# Exploring a minibinder interface with a zinc-finger protein

The target is a zinc-finger domain-containing protein from Eubacteriales, or possibly one domain of it.

Target sequence: MPDSVRPVCKRCLLADVDVDGLYKKVSELIELMPEDVRADSELYSYRLEICKRCDSLENGICRECGCLVELRAAARKNYCPSVYKFWKSVENVGS

Starting binder sequence: SDEFEEALRLKRSVARLARRFKRAFEAGASDRELMAIVRRELRSMARSPEGRRLALAVRATLQFAIEMRDDPEISHELIRRLQ

Structure prediction before any mutation:
Amino acid sequence: MPDSVRPVCKRCLLADVDVDGLYKKVSELIELMPEDVRADSELYSYRLEICKRCDSLENGICRECGCLVELRAAARKNYCPSVYKFWKSVENVGS
Amino acid sequence: SDEFEEALRLKRSVARLARRFKRAFEAGASDRELMAIVRRELRSMARSPEGRRLALAVRATLQFAIEMRDDPEISHELIRRLQ
């Protein structure tokens, strides 16, 4: 059915719902990010755990901006689009 | 054929979206504004299985252009390829 709509999965990532290969596409795009732009695995997992607990997350999309969270969280200097900024930009500073 | 006509409709829709997105992107539109343009244009594309798959891929590509905004060679090339 062309107008068929799957039920909304609250607090689900794309990895959980796998709509029409979209997670694979997002993964491919993340791999194109330069390493100095890309969040490392620890930061990425941290951000996604926050999104998984957020009421704004539906089918991998944050309702605050309509963004795929798995893609937005992969860029180190991005931030949560909520006014509350549940996770923030991480800029490299000398250790 | 009906498949050919649908493919043409989708190609035209993607090209129109890319032009509207590029105009707003170059004008300094916010991430929220850019994603609103994407959502609005993709609704009309998603009335067929092929259109739905293409709409999702185009959404991911344009969001990636936003994420790579500080690298104009990458971001503008992504948008150009959709036109």
């Amino acid at each position: 059915m062309p107008d068929s709509v799957r039920p909304v999965c609250k607090r689900c990532l794309l990895a959980d719902v796998d709509v029409d290969g979209l997670y694979k596409k997002v993964s491919e795009l993340i791999e194109l990010m330069p390493e100095d732009v890309r969040a490392d695995s620890e930061l990425y997992s941290y951000r996604l755990e926050i999104c998984k607990r957020c009421d704004s997350l539906e089918n991998g999309i944050c309702r605050e901006c309509g963004c795929l969270v798995e893609l937005r969280a992969a860029a180190r200097k991005n931030y949560c689009p909520s006014v509350y900024k549940f996770w923030k930009s991480v800029e490299n500073v000398g250790s | 054929s009906d498949e050919f006509e649908e493919a043409l409709r989708l190609k035209r829709s993607v090209a129109r979206l890319a032009r509207r997105f590029k105009r707003a992107f170059e004008a300094g539109a916010s991430d929220r504004e850019l994603m609103a343009i994407v959502r609005r244009e993709l609704r009309s594309m998603a009335r067929s299985p092929e259109g739905r798959r293409l709409a999702l891929a185009v959404r991911a590509t344009l969001q990636f252009a936003i994420e790579m905004r500080d690298d104009p060679e990458i971001s503008h090339e992504l948008i150009r390829r959709l036109q």

All structures and binding outcomes here are computational predictions, not measurements.

## Helix 3 and its surroundings

Round 1 makes three replacements in binder helix 3: Arg59Ile, Phe64Trp and Glu67Leu. Arg59 touches target Ile61 and hydrogen-bonds to the Gly66 backbone, Phe64 sits among target Leu29, Leu32, Met33 and Leu71, and Glu67 hydrogen-bonds to target Asn78. The variant scores far below the start, which remains the working design. No reliable complex emerges, so lost hydrogen bonds and crowding by tryptophan are only possible explanations.

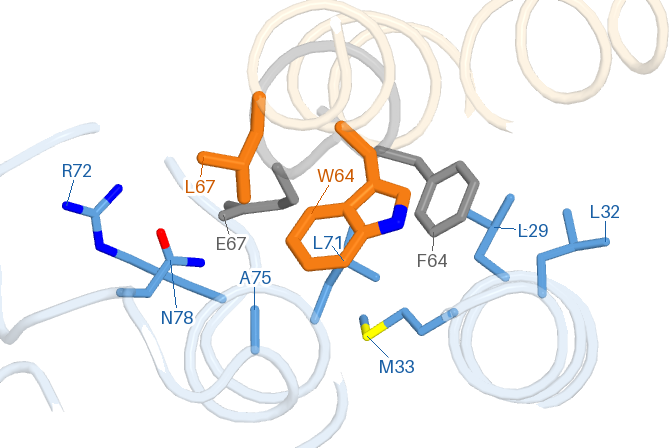
Phe64Trp and Glu67Leu near target Leu29, Met33 and Asn78, with old side chains gray, new ones orange and target residues blue. These views use one predicted model apiece and draw its polar contacts as dashes; the text goes by what most predictions agree on, which may be fewer bonds.

Round 2 combines Lys22Glu in helix 1, Arg47Ser in a loop and Arg53Lys in helix 3. Arg53 grazes target Asp20, while the others lack lasting contacts. The predicted effect is positive, and this becomes the working design. The binder shifts: Lys53 rests against target Asp20, Met68 reaches target Val37, and Ile74 meets target Pro34. The new seating may explain the gain, but no single replacement can claim it.

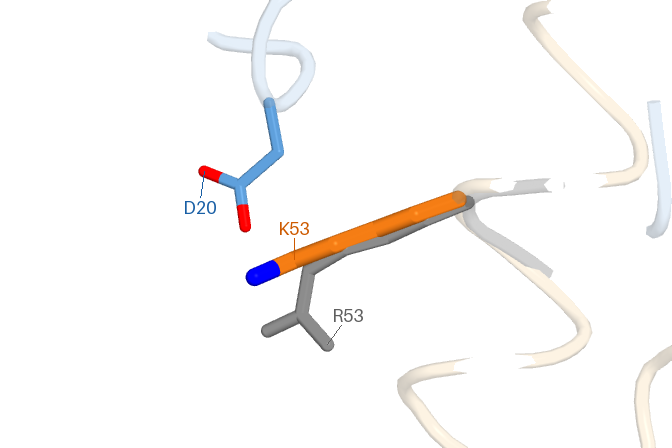
Arg53Lys beside target Asp20.

Round 3 tries Asp31Leu, Phe64Gln and Met68Phe. Asp31, in helix 2, forms a salt bridge with target Arg72, Phe64 covers the hydrophobic patch around target Leu29, and Met68 touches target Pro34 and Val37. The variant comes out far behind in the prediction and is dropped. Its placement is uncertain, but removing a salt bridge and putting a polar amide against nonpolar residues could both be costly.

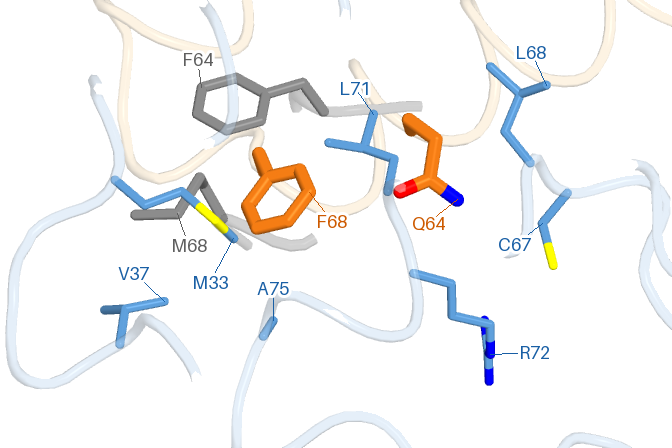
Phe64Gln and Met68Phe with target Met33, Val37 and Leu71.

Round 4 introduces Glu3Leu, Lys53Arg and Arg59Tyr. Glu3 has no stable partner, Lys53 touches target Asp20, and Arg59 meets target Ile61 and Gly66. The combination outperforms the working design in silico and replaces it. Tyr59 keeps the Gly66 backbone hydrogen bond and lies against target Met1 and Leu68, while Leu3 and Arg53 make no persistent contact. A ring offering both packing and hydrogen bonding plausibly helps, although its effect is not isolated.

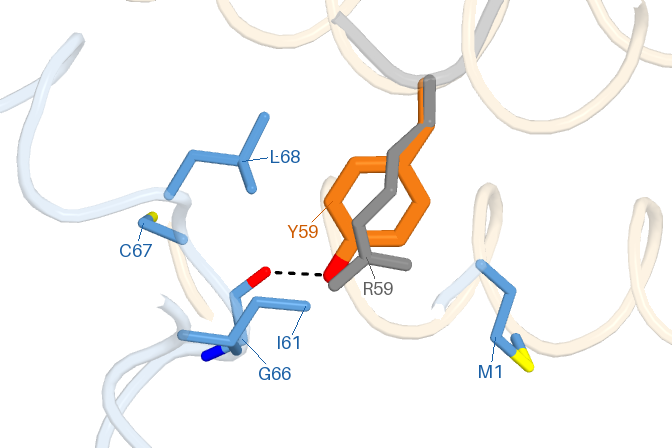
Arg59Tyr with target Met1, Ile61, Gly66 and Leu68.

## Along the target loop at Gly66 and Leu68

Round 5 brings Arg32Asn, Gln63Trp and Phe64Tyr. Arg32 touches target Glu64 and Cys65, hydrogen-bonding to the former's backbone. Gln63 lies against target Cys67, Leu68 and Leu71 and hydrogen-bonds to the Leu68 backbone, while Phe64 occupies the hydrophobic patch. The predicted effect is strongly negative, and the set is discarded. No dependable arrangement is found; tryptophan may be too bulky, or tyrosine's hydroxyl awkward to bury.

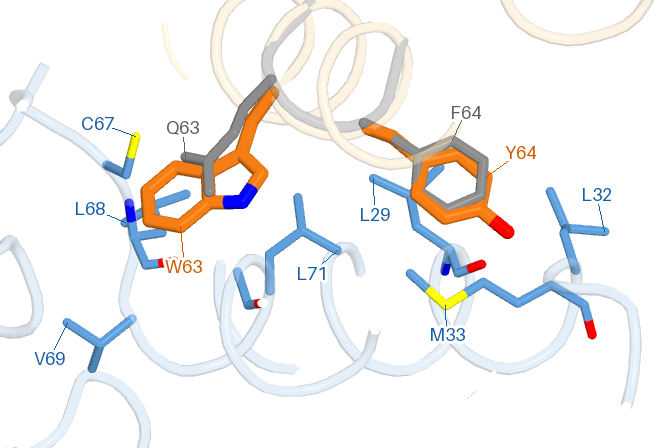
Phe64Tyr and Gln63Trp, overlaid on the earlier design's pose, near target Leu29, Met33, Leu68 and Leu71.

Round 6 tests Asp31Gln, Tyr59His and Gln63Ile. The old residues supply the salt bridge to target Arg72 and the backbone hydrogen bonds to target Gly66 and Leu68. This variant scores far below the working design, which stays. The binder cannot be placed reliably. Glutamine lacks aspartate's charge and isoleucine's side chain cannot hydrogen-bond, so lost polar anchoring is a reasonable guess.

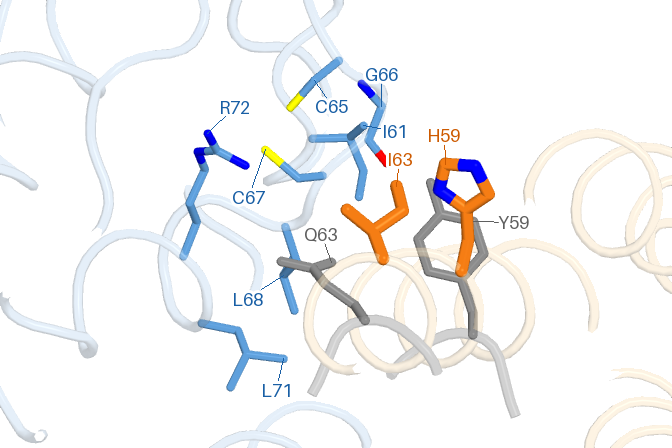
Tyr59His and Gln63Ile near target Gly66, Cys67 and Leu68.

Round 7 groups Leu56Ile, Tyr59His and Ala60Val. Leu56 touches target Met1, Pro2, Asp20 and Leu22; Tyr59 meets target Met1, Gly66 and Leu68; and Ala60 skims target Val26 and nearby leucines. The set is expected to reduce affinity and is not kept. His59 preserves the Gly66 bond and Leu68 contact, and Val60 presses against Val26, but Ile56 retains only Leu22. Both isoleucine and valine branch close to the backbone, which may alter how the helix sits.

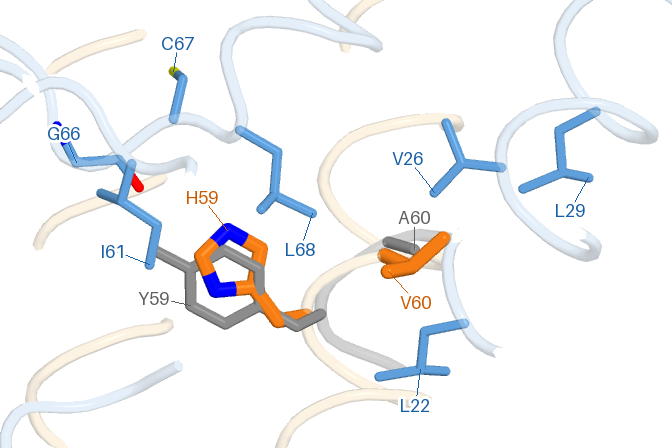
Tyr59His and Ala60Val with target Val26, Gly66 and Leu68.

Round 8 makes Gln63Asp alone, replacing the residue that hydrogen-bonds to target Leu68 and touches Cys67 and Leu71. It underperforms severely in silico and is set aside. There is no trustworthy structure to inspect, but aspartate is shorter, charged and unable to donate a hydrogen bond, so it probably cannot reproduce glutamine's fit.

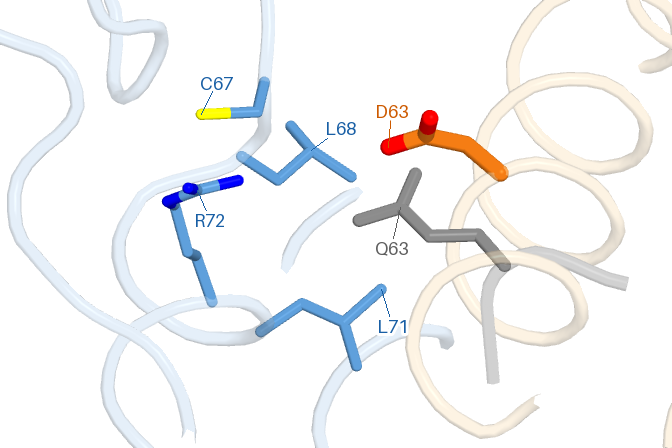
Gln63Asp beside target Cys67, Leu68 and Leu71.

Round 9 tries Gln63Met against those same target residues, Cys67, Leu68 and Leu71. It comes out far behind in the prediction, so glutamine stays. Met63 only brushes target Gly66 and Leu71, the backbone hydrogen bond disappears, and target Arg72 pairs with binder Glu67 instead of Asp31. Methionine is roughly glutamine's size, so these rounds together suggest that the site needs the amide as well as the reach.

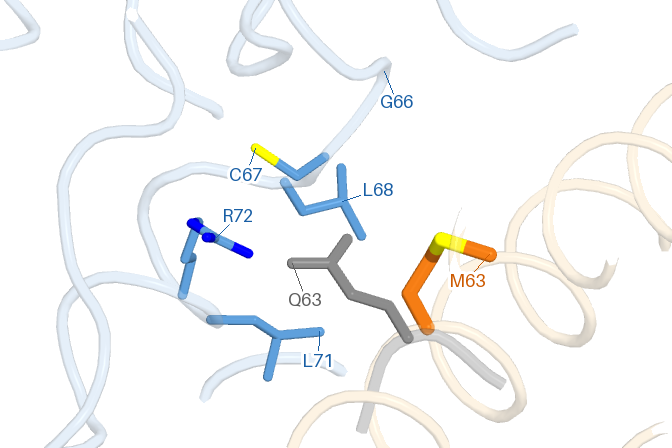
Gln63Met with target Gly66, Leu68, Leu71 and Arg72.

## Around target Arg72

Round 10 makes Glu67Lys, where the glutamate touches target Arg72 and hydrogen-bonds to Asn78. The replacement is expected to reduce affinity sharply and is rejected. No convincing complex results. A likely cause is repulsion between the new positive charge and target Arg72.

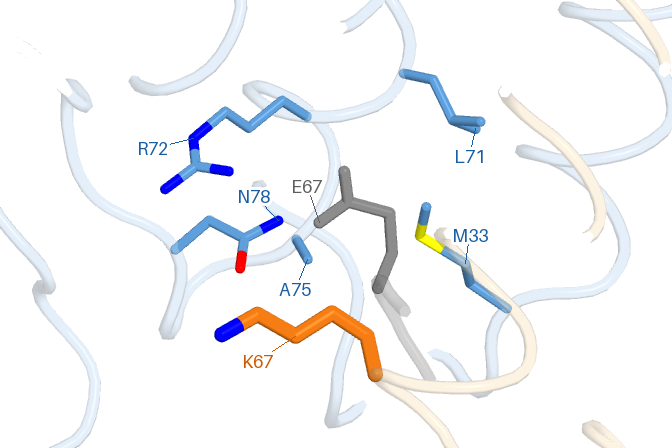
Glu67Lys near target Met33, Arg72 and Asn78.

Round 11 combines Asp31Pro, Arg52Gln and Ile74Val. Asp31 pairs with target Arg72, Arg52 has no regular partner, and Ile74, in helix 4, touches target Pro34. The variant scores far below the working design and is dropped. None of the new residues holds a contact, and the binder shifts, separating its Leu56 from target Leu22. Proline removes the salt bridge and might disturb helix 2, though the other replacements may contribute.

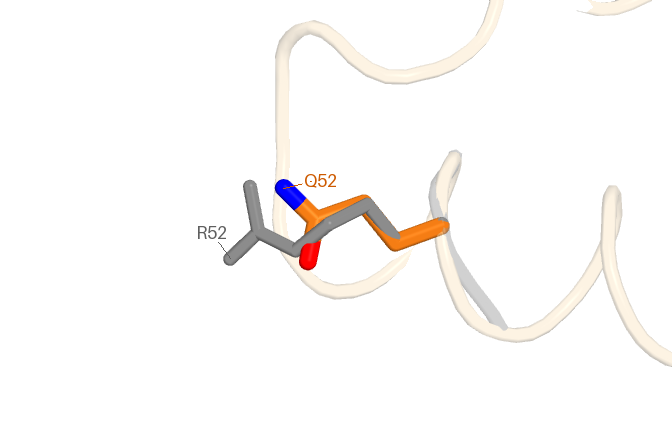
Arg52Gln, with the old binder overlaid on the new pose and no target residue near enough to draw.

Round 12 tests Glu67Ile, again replacing the residue that meets target Arg72 and Asn78. It comes out ahead in the prediction and joins the working design. Ile67 lies against target Met33 and Leu71, which binder Phe64 also touches. Extending this hydrophobic cluster seems worth more than the lost hydrogen bond. That hints that the similar Glu67Leu is not the main problem in round 1, though leucine is untested alone.

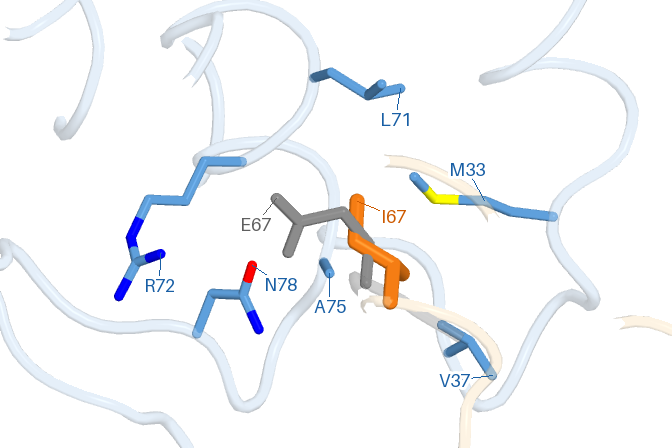
Glu67Ile with target Met33, Leu71, Arg72 and Asn78.

## Target Asp20 and the adjoining helix

Round 13 makes Leu56Val, shortening a side chain that now touches target Leu22. The predicted effect is about neutral, and leucine stays. Val56 keeps Leu22 and adds target Asp20, while binder Arg39 gains a hydrogen bond to the target Cys65 backbone. A smaller, branched side chain appears tolerable here, making Leu56Ile a less likely culprit in round 7.

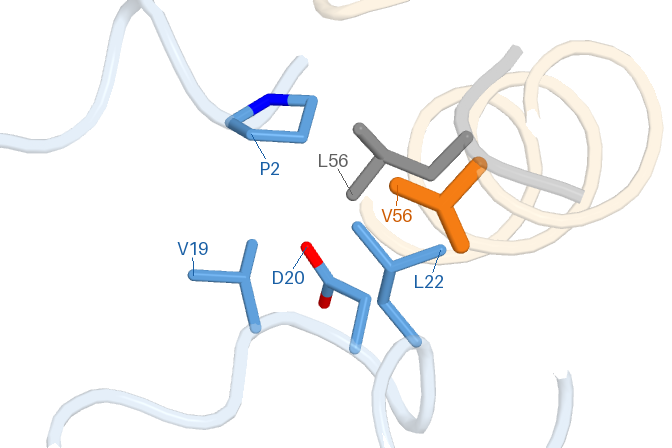
Leu56Val near target Asp20 and Leu22.

Round 14 introduces Thr61Trp where threonine lightly brushes target Lys25 and Leu29. The variant scores about level with the working design and is not adopted. Trp61 rests on Leu29, binder Arg32 meets target Cys65, and Ile67 reaches target Ala75. These additions bring no evident benefit, perhaps because position 61 lies at the rim, where a large ring stays partly exposed.

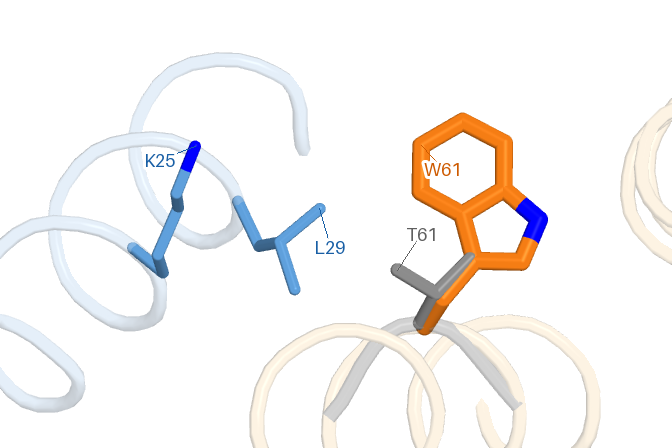
Thr61Trp beside target Lys25 and Leu29.

Round 15 tries Arg39Tyr, Arg53Met and Leu56Phe. Arg39 touches target Gly66 and sits near the similarly charged target Arg63, Arg53 now contacts target Asp20, and Leu56 meets target Leu22. The set underperforms in silico and is discarded. Yet Tyr39 hydrogen-bonds to the Gly66 backbone, Met53 touches Leu22, and Phe56 reaches target Leu14, Leu22, Val26 and Leu68. These richer contacts do not explain the decline.

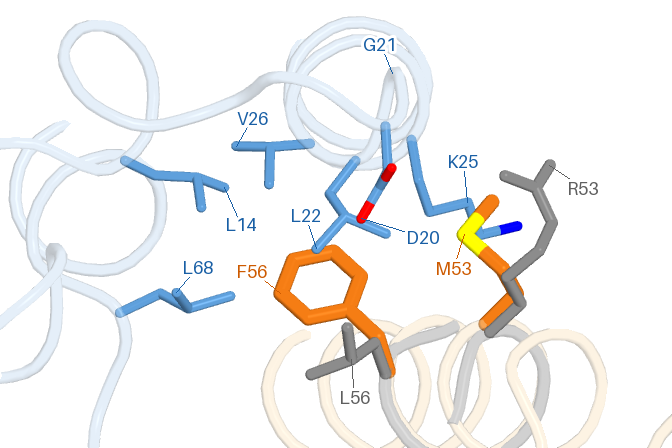
Leu56Phe and Arg53Met with target Leu14, Asp20, Leu22 and Val26.

Round 16 combines Asp31Leu, Arg52Lys and Phe64Arg. Asp31 pairs with target Arg72, Arg52 now forms a salt bridge with target Asp20, and Phe64 covers the hydrophobic patch. The predicted effect is heavily negative, leaving the working design unchanged. The binding arrangement is unresolved, but burying arginine among leucines is probably costly, as may be losing Asp31's charge.

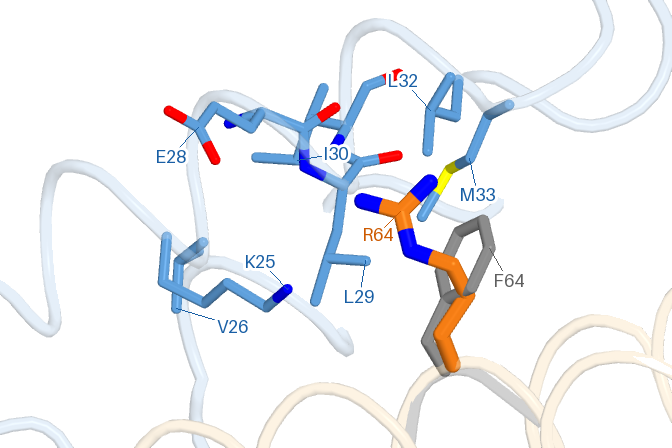
Phe64Arg, overlaid on the earlier design's pose, near target Leu29, Leu32 and Met33.

Round 17 makes Arg39Glu, Arg52Met and Arg53Met. Arg39 lies by target Gly66 and Arg63, while Arg52 and Arg53 engage target Asp20. The variant scores below the working design and is not kept. The new side chains make only glancing contacts, and the salt bridges to target Asp20 and Arg72 vanish. Those losses may outweigh any relief of repulsion near target Arg63.

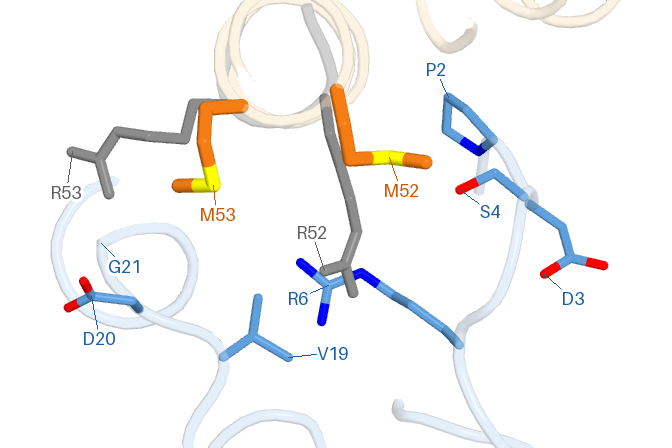
Arg52Met and Arg53Met near target Pro2, Asp3 and Asp20.

## The interface as a whole

The best design is that of round 12, which scores far above the start. It carries Glu3Leu, Lys22Glu, Arg47Ser, Arg59Tyr and Glu67Ile, with position 53 back to arginine.

Final binder sequence: SDLFEEALRLKRSVARLARRFERAFEAGASDRELMAIVRRELRSMASSPEGRRLALAVYATLQFAIIMRDDPEISHELIRRLQ

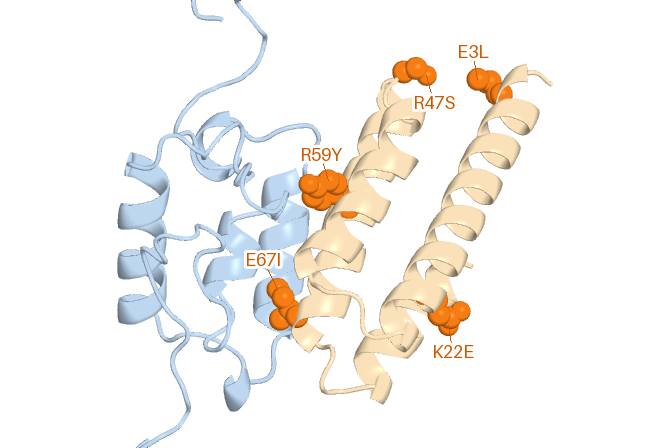
The final complex, with the target pale blue, the binder pale orange and side chains that differ from the start as orange spheres.

The predictions favor a binder whose helix 3 combines hydrogen bonds to the target backbone with hydrophobic packing. Gln63, bonded to target Leu68, is the clearest requirement, and isoleucine at 67, against target Met33 and Leu71, is the only improvement isolated by a single replacement. Phe64 and Met68 extend the nonpolar surface, and Tyr59 offers both a ring and a hydrogen bond to target Gly66, although evidence for these comes from grouped replacements.

Around that core, the favored design matches charges: binder Asp31 with target Arg72, Arg52 with target Asp20, and the untested Asp70 with target Lys77. Position 56 accepts leucine or valine, and position 61 threonine or tryptophan. The predictions argue against losing the amide at 63 or placing a positive charge at 67, and more tentatively against replacing Phe64 with larger or polar residues or removing the salt bridges. Extra contacts alone do not reliably improve predicted binding.